Designing a minibinder against an Aquimarina nucleoside monophosphate kinase

The binder covers a surface of helices and loops on this kinase, where exposed hydrophobic side chains lie among lysines, an arginine and a few acids. Structures and binding outcomes here all come from computer prediction, not from measurement.

Target sequence: MKIISIIYPPSKSLYNKLNNLYQKNYKIIFLPEIIRNNVLNESDLWSSINKDILSGKPIKDRDVCNLILEQISKNIDENYILLGFPKTPQQLKNLEDFLEVKRIDYKLIGVFNELENDIILKESYREKNKIVEISNLDDLSSLLI

Starting binder, 63 residues: QKITKENLAQYEDKEDFDNEDGLYGLFPLKLKDGKYKAYFIYDEKPKIKILTRKELEKYVKIK

Here is the predicted structure of the unmutated complex.
């Protein structure tokens, strides 16, 4: 499983661009789109998420992680682009632990804006994974081809 | 409030919509007065706005 984590600020236009160009090779995980498609989902996870949203509360970090891990677990033979996740060392550890507990063979690359100053997050990626720093999102095409 | 098939507005995303302020997702619930309770999803944080149809149509096409 190849996982490209784009820490560059996510947007709907970036999601649409990546989906249009790379949907044959990658499943693009964009949290707001997944939430929108599940607003009527009555599972325990989605009931918890939707209750918080309707109350104007932040989604719990554990629920965000479980949501994304649920999407990845649907097909372990897919490659993934994660938009804006993992964006903390704890989220990264949760992703790594899940994949390792499930014995999924994976390669994770963190893609950062060149101007990103979160040294702690970058070093957390480097412990087990690779990073790429880019100045322009058009540079993604050479990585994703 | 509960999300139901009856109160969830039917809409299409605008293809060229780039949201201001990092707005990533939107679902509007219909209100009895003809306005909409719009839930905007930002980095796991919702923002809730009461919008007229005209205001909501800046973001989506209402069916």
């Amino acid at each position: 499983m190849k996982i490209i984590s784009i820490i560059y600020p996510p947007s709907k236009s970036l999601y649409n661009k990546l989906n249009n160009l790379y949907q044959k090779n990658y499943k693009i995980i964009f949290l707001p789109e997944i939430i929108r498609n599940n607003v009527l989902n009555e599972s325990d996870l989605w009931s918890s998420i939707n209750k918080d949203i309707l109350s104007g509360k932040p989604i719990k970090d554990r629920d965000v992680c479980n949501l994304i891990l649920e999407q990845i677990s649907k097909n372990i033979d897919e490659n993934y682009i994660l938009l804006g996740f993992p964006k903390t060392p704890q989220q990264l550890k949760n992703l790594e632990d899940f994949l390792e507990v499930k014995r999924i063979d994976y390669k994770l690359i963190g893609v950062f804006n060149e101007l990103e100053n979160d040294i702690i997050l970058k070093e957390s990626y480097r412990e087990k994974n690779k990073i790429v720093e880019i100045s322009n999102l058009d540079d993604l095409s050479s990585l994703l081809i | 409030q509960k999300i139901t098939k009856e109160n969830l507005a039917q809409y299409e995303d605008k293809e060229d919509f780039d949201n201001e302020d990092g707005l990533y997702g939107l679902f509007p619930l219909k209100l009895k007065d003809g306005k909409y309770k719009a839930y905007f999803i930002y980095d796991e944080k919702p923002k809730i706005k009461i919008l007229t149809r005209k205001e909501l149509e800046k973001y989506v096409k209402i069916k």

Substitutions always refer to the binder. Each candidate is built from and compared with the parent sequence, the best design so far.

Problem: Binder L8 rests on target V39 and L40, D13 forms salt bridges with target K12 and R36, and E15 has no steady partner. What does L8Q/D13N/E15A do?

Solution: It is expected to be a much weaker binder. No reliable binding pose emerges, so contacts cannot show which substitution is responsible.

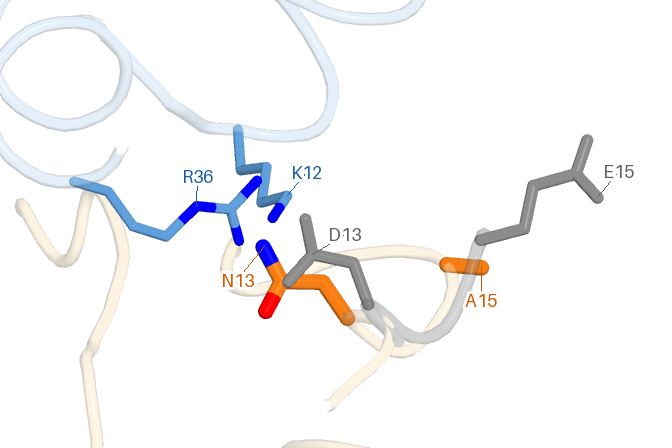
D13N and E15A overlaid on the parent's pose near target K12 and R36, with old side chains gray, new ones orange and target residues blue. Each close-up shows one of several predicted models, with close polar atoms joined by dashes; only those that persist from model to model count as bonds in the text.

Problem: Binder G25 grazes target P32, and K45 lies against target P58. E44 touches target L31, I59 and V64 and pairs with K87. How does G25L/E44Y/K45N fare?

Solution: The combination is expected to help and becomes the parent sequence. Y44 keeps the backbone hydrogen bond to target I59, packs against L31, V64 and K87, and hydrogen-bonds to Q91. L25 and N45 make only faint contact. A ring with a polar tip plausibly suits this partly hydrophobic site, though its contribution is not isolated.

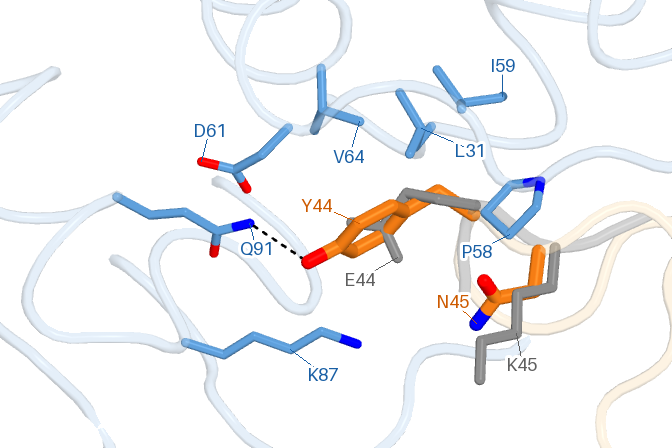
E44Y and K45N near target L31, P58, I59, V64, K87 and Q91.

Problem: Binder I3 touches target V39, L40 and L54, and L26 touches target I35, R36 and I53. Y24 covers target K12, F30 and P32 and hydrogen-bonds to E33 and R36. What follows from I3W/Y24K/L26Y?

Solution: A much weaker binder is expected. K24 pairs with target E33 but sits near positive K12 and R36, where repulsion may add to the loss of the ring. W3 misses target L40, and Y26 lacks the backbone hydrogen bond to R36.

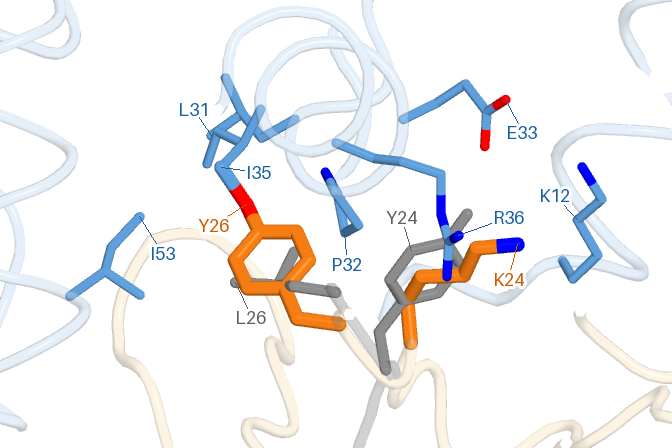
Y24K and L26Y near target K12, P32, E33, I35, R36 and I53.

Problem: Binder L25 only brushes target R36, while L26 lies against target I35, R36 and I53. What is the effect of L25D/L26F?

Solution: The pair is expected to hurt badly. D25 gains salt bridges to target K12 and R36 but approaches negative E33. F26 has no steady contact, and binder Y24 loses its hydrogen bonds, losses that may outweigh the new charge pairs.

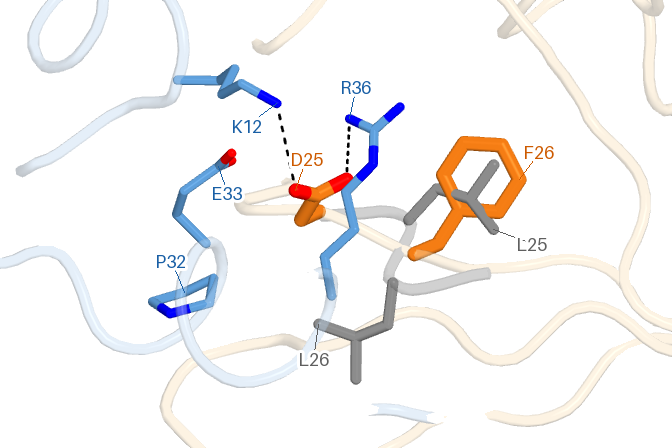
L25D and L26F near target K12, P32, E33 and R36, with the old binder overlaid on the new pose.

Problem: Binder L25 skims target R36, I41 touches target P32, and Y44 bonds to target I59 and Q91. How does L25K/I41P/Y44F compare?

Solution: This candidate is expected to bind far more weakly and finds no convincing pose. Proline may disrupt the second strand, and phenylalanine lacks the hydroxyl that could reach target Q91, but neither explanation is tested separately.

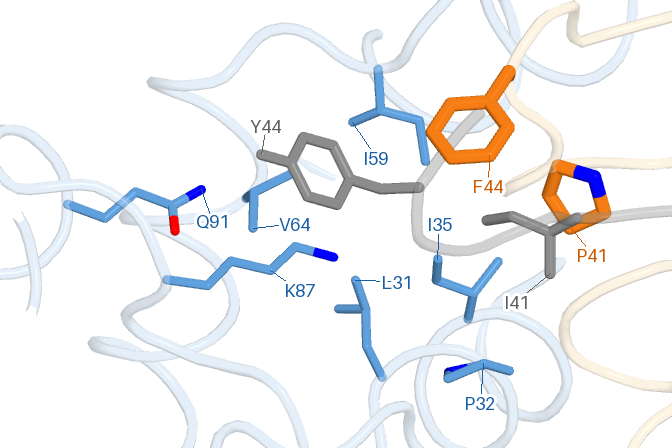
Y44F and I41P overlaid on the parent's pose near target L31, P32, V64 and Q91.

Problem: Binder D13 pairs with target R36, P46 nestles against target I53 and G56 through P58, and I48 touches G56. What happens with D13N/P46K/I48F?

Solution: Expect a much weaker binder. N13 hydrogen-bonds to target R36, K46 shifts onto target I53, P58 and I59, and F48 loses contact. Binder Y44 also loses its backbone bond to I59, suggesting a poorer fit along this target loop.

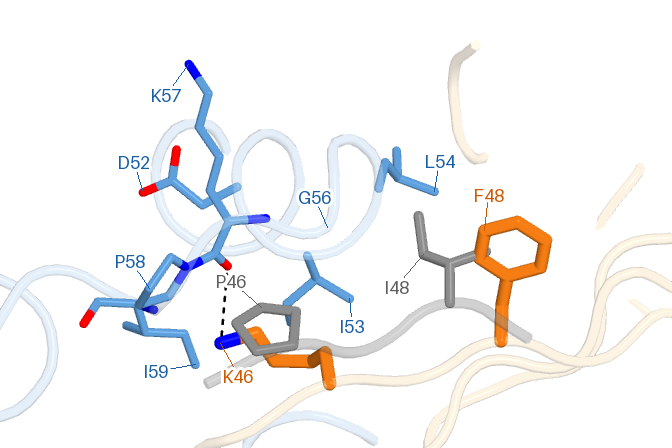
P46K and I48F near target I53, G56, K57, P58 and I59.

Problem: Binder T4 hardly reaches target L40, and F27 spans target V39 and L54. What comes of T4W/F27V?

Solution: These substitutions are expected to hurt considerably. W4 covers target V39, L40 and L54, but binder I3 and L8 lose contacts there, and V27 reaches only V39. The tryptophan may simply displace existing packing.

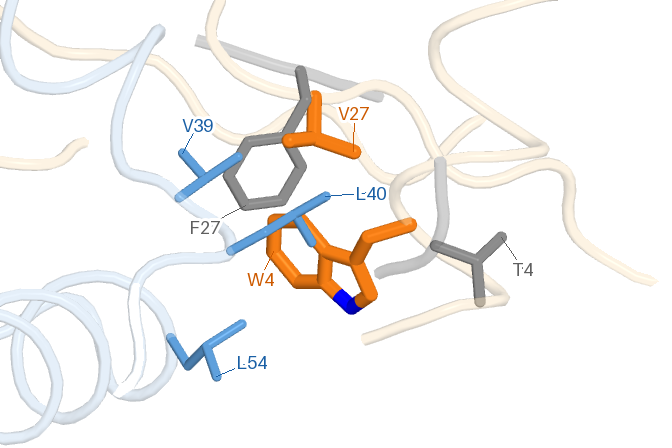
T4W and F27V near target V39, L40 and L54.

Problem: Binder F27 contacts target V39 and L54, and P46 meets target I53 and G56 through P58. Where does F27I/P46K lead?

Solution: It leads to what is expected to be a far weaker binder. I27 retains only target V39, and K46 only G56. Isoleucine seems too short to span the patch, and lysine may fit poorly beside a loop carrying target K57.

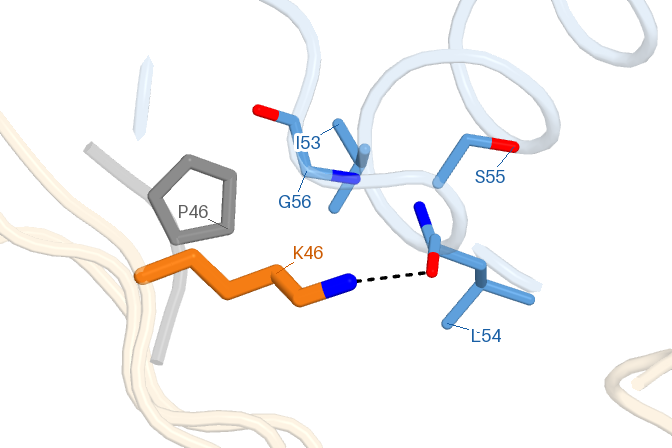
P46K near target I53, L54, S55 and G56, with the old binder overlaid on the new pose.

Problem: Binder L8 touches target L40, and D13 forms a salt bridge with target R36. What does L8K/D13I bring?

Solution: A stronger binder is expected, and it becomes the parent sequence. K8 still touches target L40, and I13 packs against R36. Binder D16 now supplies a salt bridge to R36, perhaps compensating, although Y24 loses hydrogen bonds and the contacts do not clearly explain the gain.

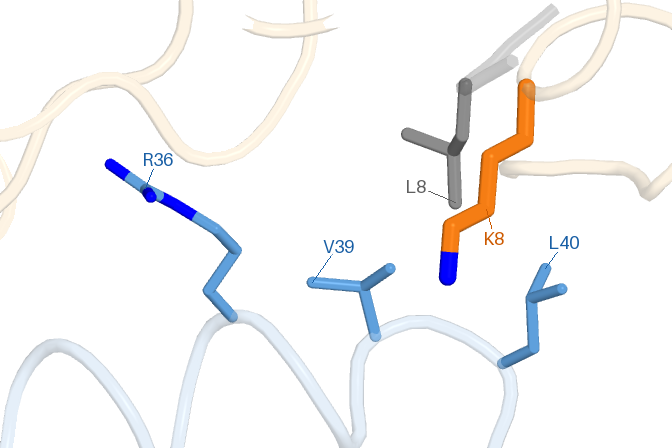
L8K near target R36, V39 and L40.

Problem: Binder K8 meets target L40, I13 meets target R36, and P46 lies along target I53 and G56 through I59. What about K8L/I13D/P46T?

Solution: This is expected to help, giving a new parent sequence. L8 touches target V39, D13 pairs with target K12 and R36, and T46 hydrogen-bonds to the backbone of target G56 and K57. With positions 8 and 13 restored, P46T alone separates this design from the G25L/E44Y/K45N parent, so it earns credit for the gain over that design. Threonine probably benefits from donating hydrogen bonds, which proline cannot do.

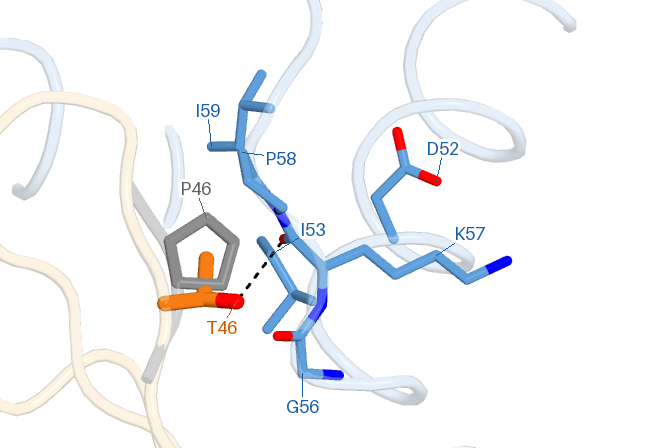
P46T near target I53, G56, K57, P58 and I59.

Problem: Binder A9 has no steady partner, while Y11 packs against target R36 and hydrogen-bonds to it. How does A9V/Y11V perform?

Solution: Predicted binding is essentially unchanged, and the parent sequence stays. V9 makes no steady contact and V11 just grazes target R36, suggesting that this tyrosine is dispensable.

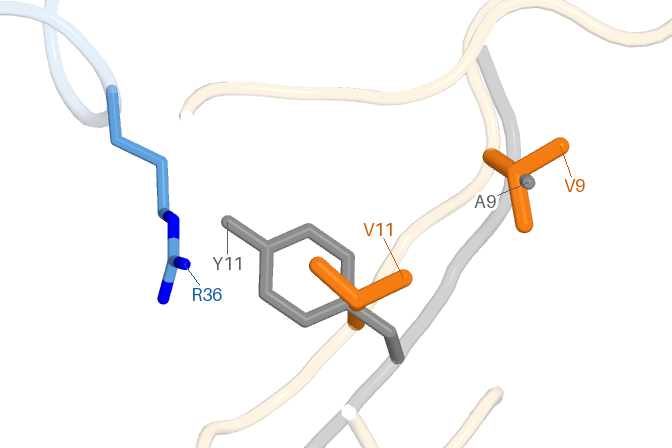
Y11V and A9V with target R36.

Problem: Binder D13 pairs with target K12 and R36. Y24 hydrogen-bonds to both and to E33, and covers target F30 and P32. What results from D13T/Y24H?

Solution: The candidate is expected to be a weaker binder. T13 scarcely meets target K12. H24 keeps target F30 and P32 and bonds to the P10 backbone, but no longer engages the charged trio, perhaps because it is shorter.

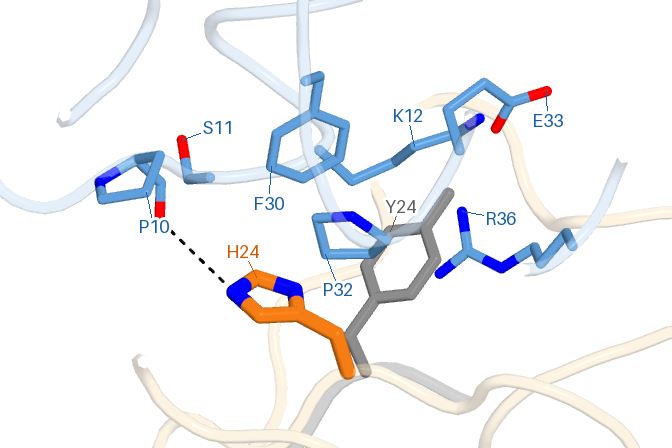
Y24H near target P10, K12, F30, P32, E33 and R36.

Problem: Binder Y44 touches target L31, V64, K87 and Q91, N45 brushes target P58, and T46 bonds to the backbone of target G56 and K57. What does Y44V/N45M/T46F yield?

Solution: The trio is expected to hurt. M45 packs against target P58 and F46 spreads onto target I35 and D52, but the threonine's hydrogen bonds vanish and V44 holds only target I59. Broader packing at 46 apparently cannot repay these losses.

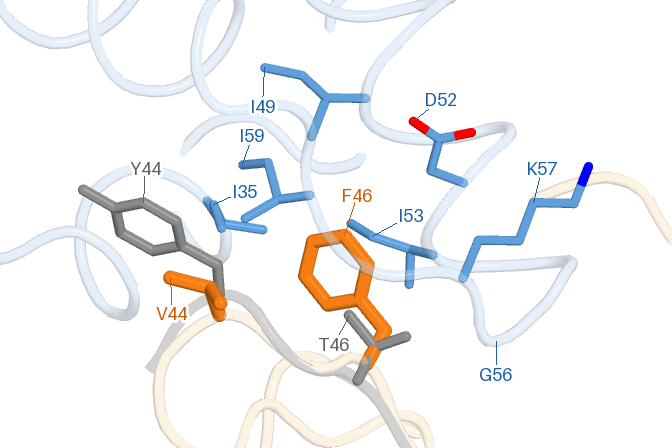
T46F and Y44V near target I35, D52, I53, G56, K57 and I59.

Problem: Binder I3 and F27 share target V39 and L54, F27 also meets I53, and D16 skims target N16. How does I3K/D16A/F27Q turn out?

Solution: Binding is expected to be much weaker. K3 keeps only target L54, Q27 only V39, and A16 has no steady contact. Polar side chains probably cover this hydrophobic patch poorly.

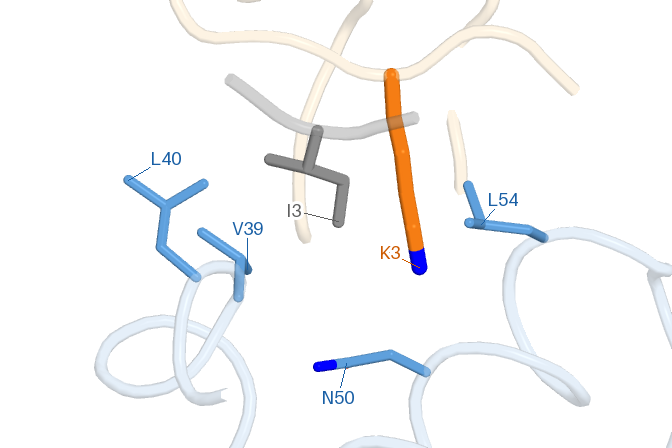
I3K near target V39, L40, N50 and L54.

Problem: Binder Y24 hydrogen-bonds to target K12, E33 and R36, the L25 backbone to R36, and T46 to target G56 and K57. What follows from Y24L/L25G/T46V?

Solution: These are expected to hurt severely. L24 still covers target F30 and P32, G25 grazes P32, and V46 touches only target I53. Valine resembles threonine in shape, so the missing hydroxyl is a plausible cause, as is the one lost at 24.

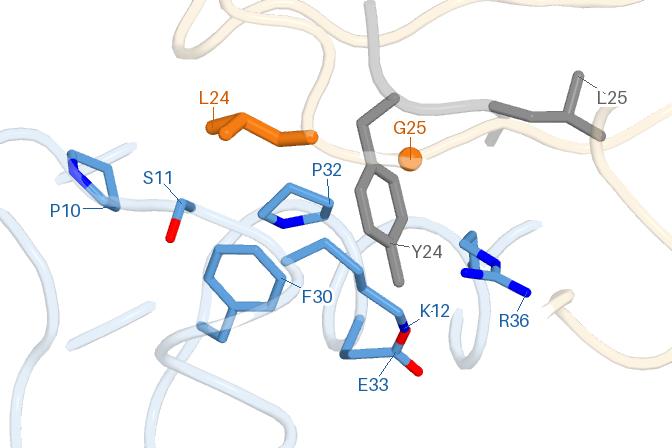
Y24L and L25G near target K12, F30, P32, E33 and R36.

Problem: Binder F27 covers target V39, I53 and L54, L29 brushes L54, and I48 touches target G56. What is the effect of F27K/L29I/I48M?

Solution: A far weaker binder is expected. K27 leaves the hydrophobic patch for target R36, while I29 and M48 lose contact. Uncovering that patch is a likely contributor.

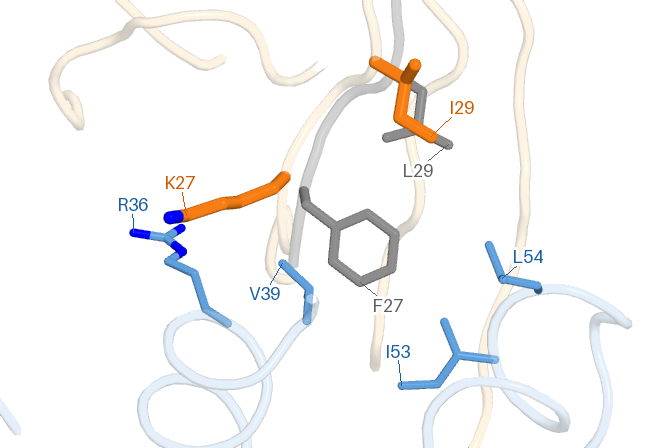
F27K and L29I near target R36, V39, I53 and L54.

Problem: Binder D13 pairs with target K12 and R36, D18 hydrogen-bonds to target K12 and S13, and Y39 touches target I53 and L54. How does D13Y/D18N/Y39L fare?

Solution: It is expected to be a much weaker binder. Y13 packs against target R36, N18 loses contact, and L39 keeps only target I53. Removing two acids near a basic surface may compound the reduced packing.

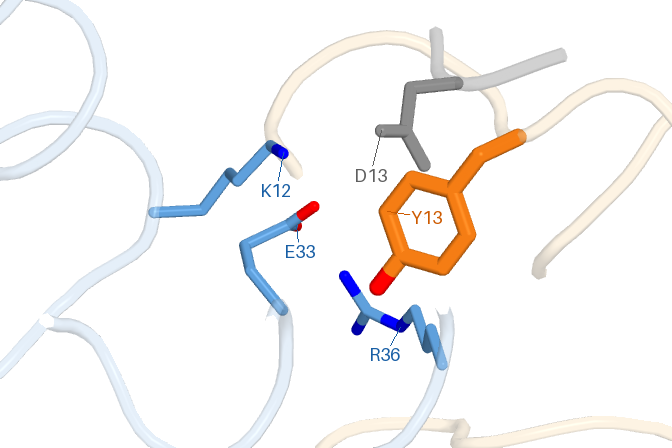
D13Y near target K12, E33 and R36.

The best design carries G25L/E44Y/K45N/P46T and is expected to be a much stronger binder than the start.

Final sequence: QKITKENLAQYEDKEDFDNEDGLYLLFPLKLKDGKYKAYFIYDYNTKIKILTRKELEKYVKIK

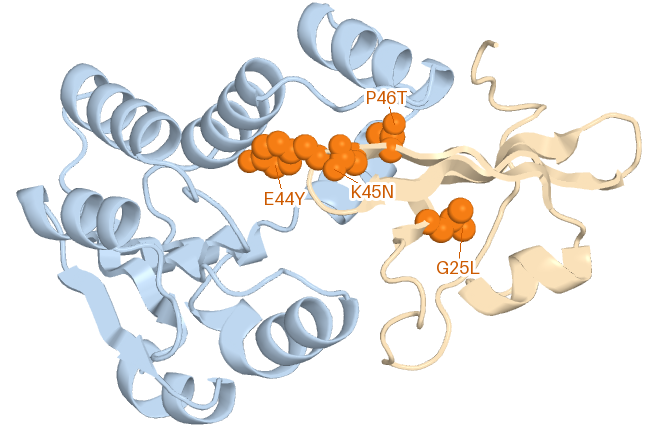
The final complex, with the target pale blue, the binder pale orange and side chains that differ from the start as orange spheres.

The predictions favor hydrophobic cover for target I35, V39, I53 and L54, supplied by binder I3, L26, F27 and Y39. They favor tyrosines, which combine packing with hydrogen bonding, at binder 24, facing target K12, P32, E33 and R36, and at 44, facing target L31, V64 and Q91. The clearest single preference is threonine at 46, bonding to the backbone of target G56 and K57. Binder D13 and D18 complement the region around target K12, although isoleucine can serve at 13, and Y11 appears replaceable.

The predictions argue against smaller or polar residues at 27, replacing either Y24 or Y44, and lysine or purely hydrophobic side chains in place of T46. These cautions are inferences from substitutions made in groups. Extra bulk or a new salt bridge is not favored when it comes at the cost of neighboring contacts.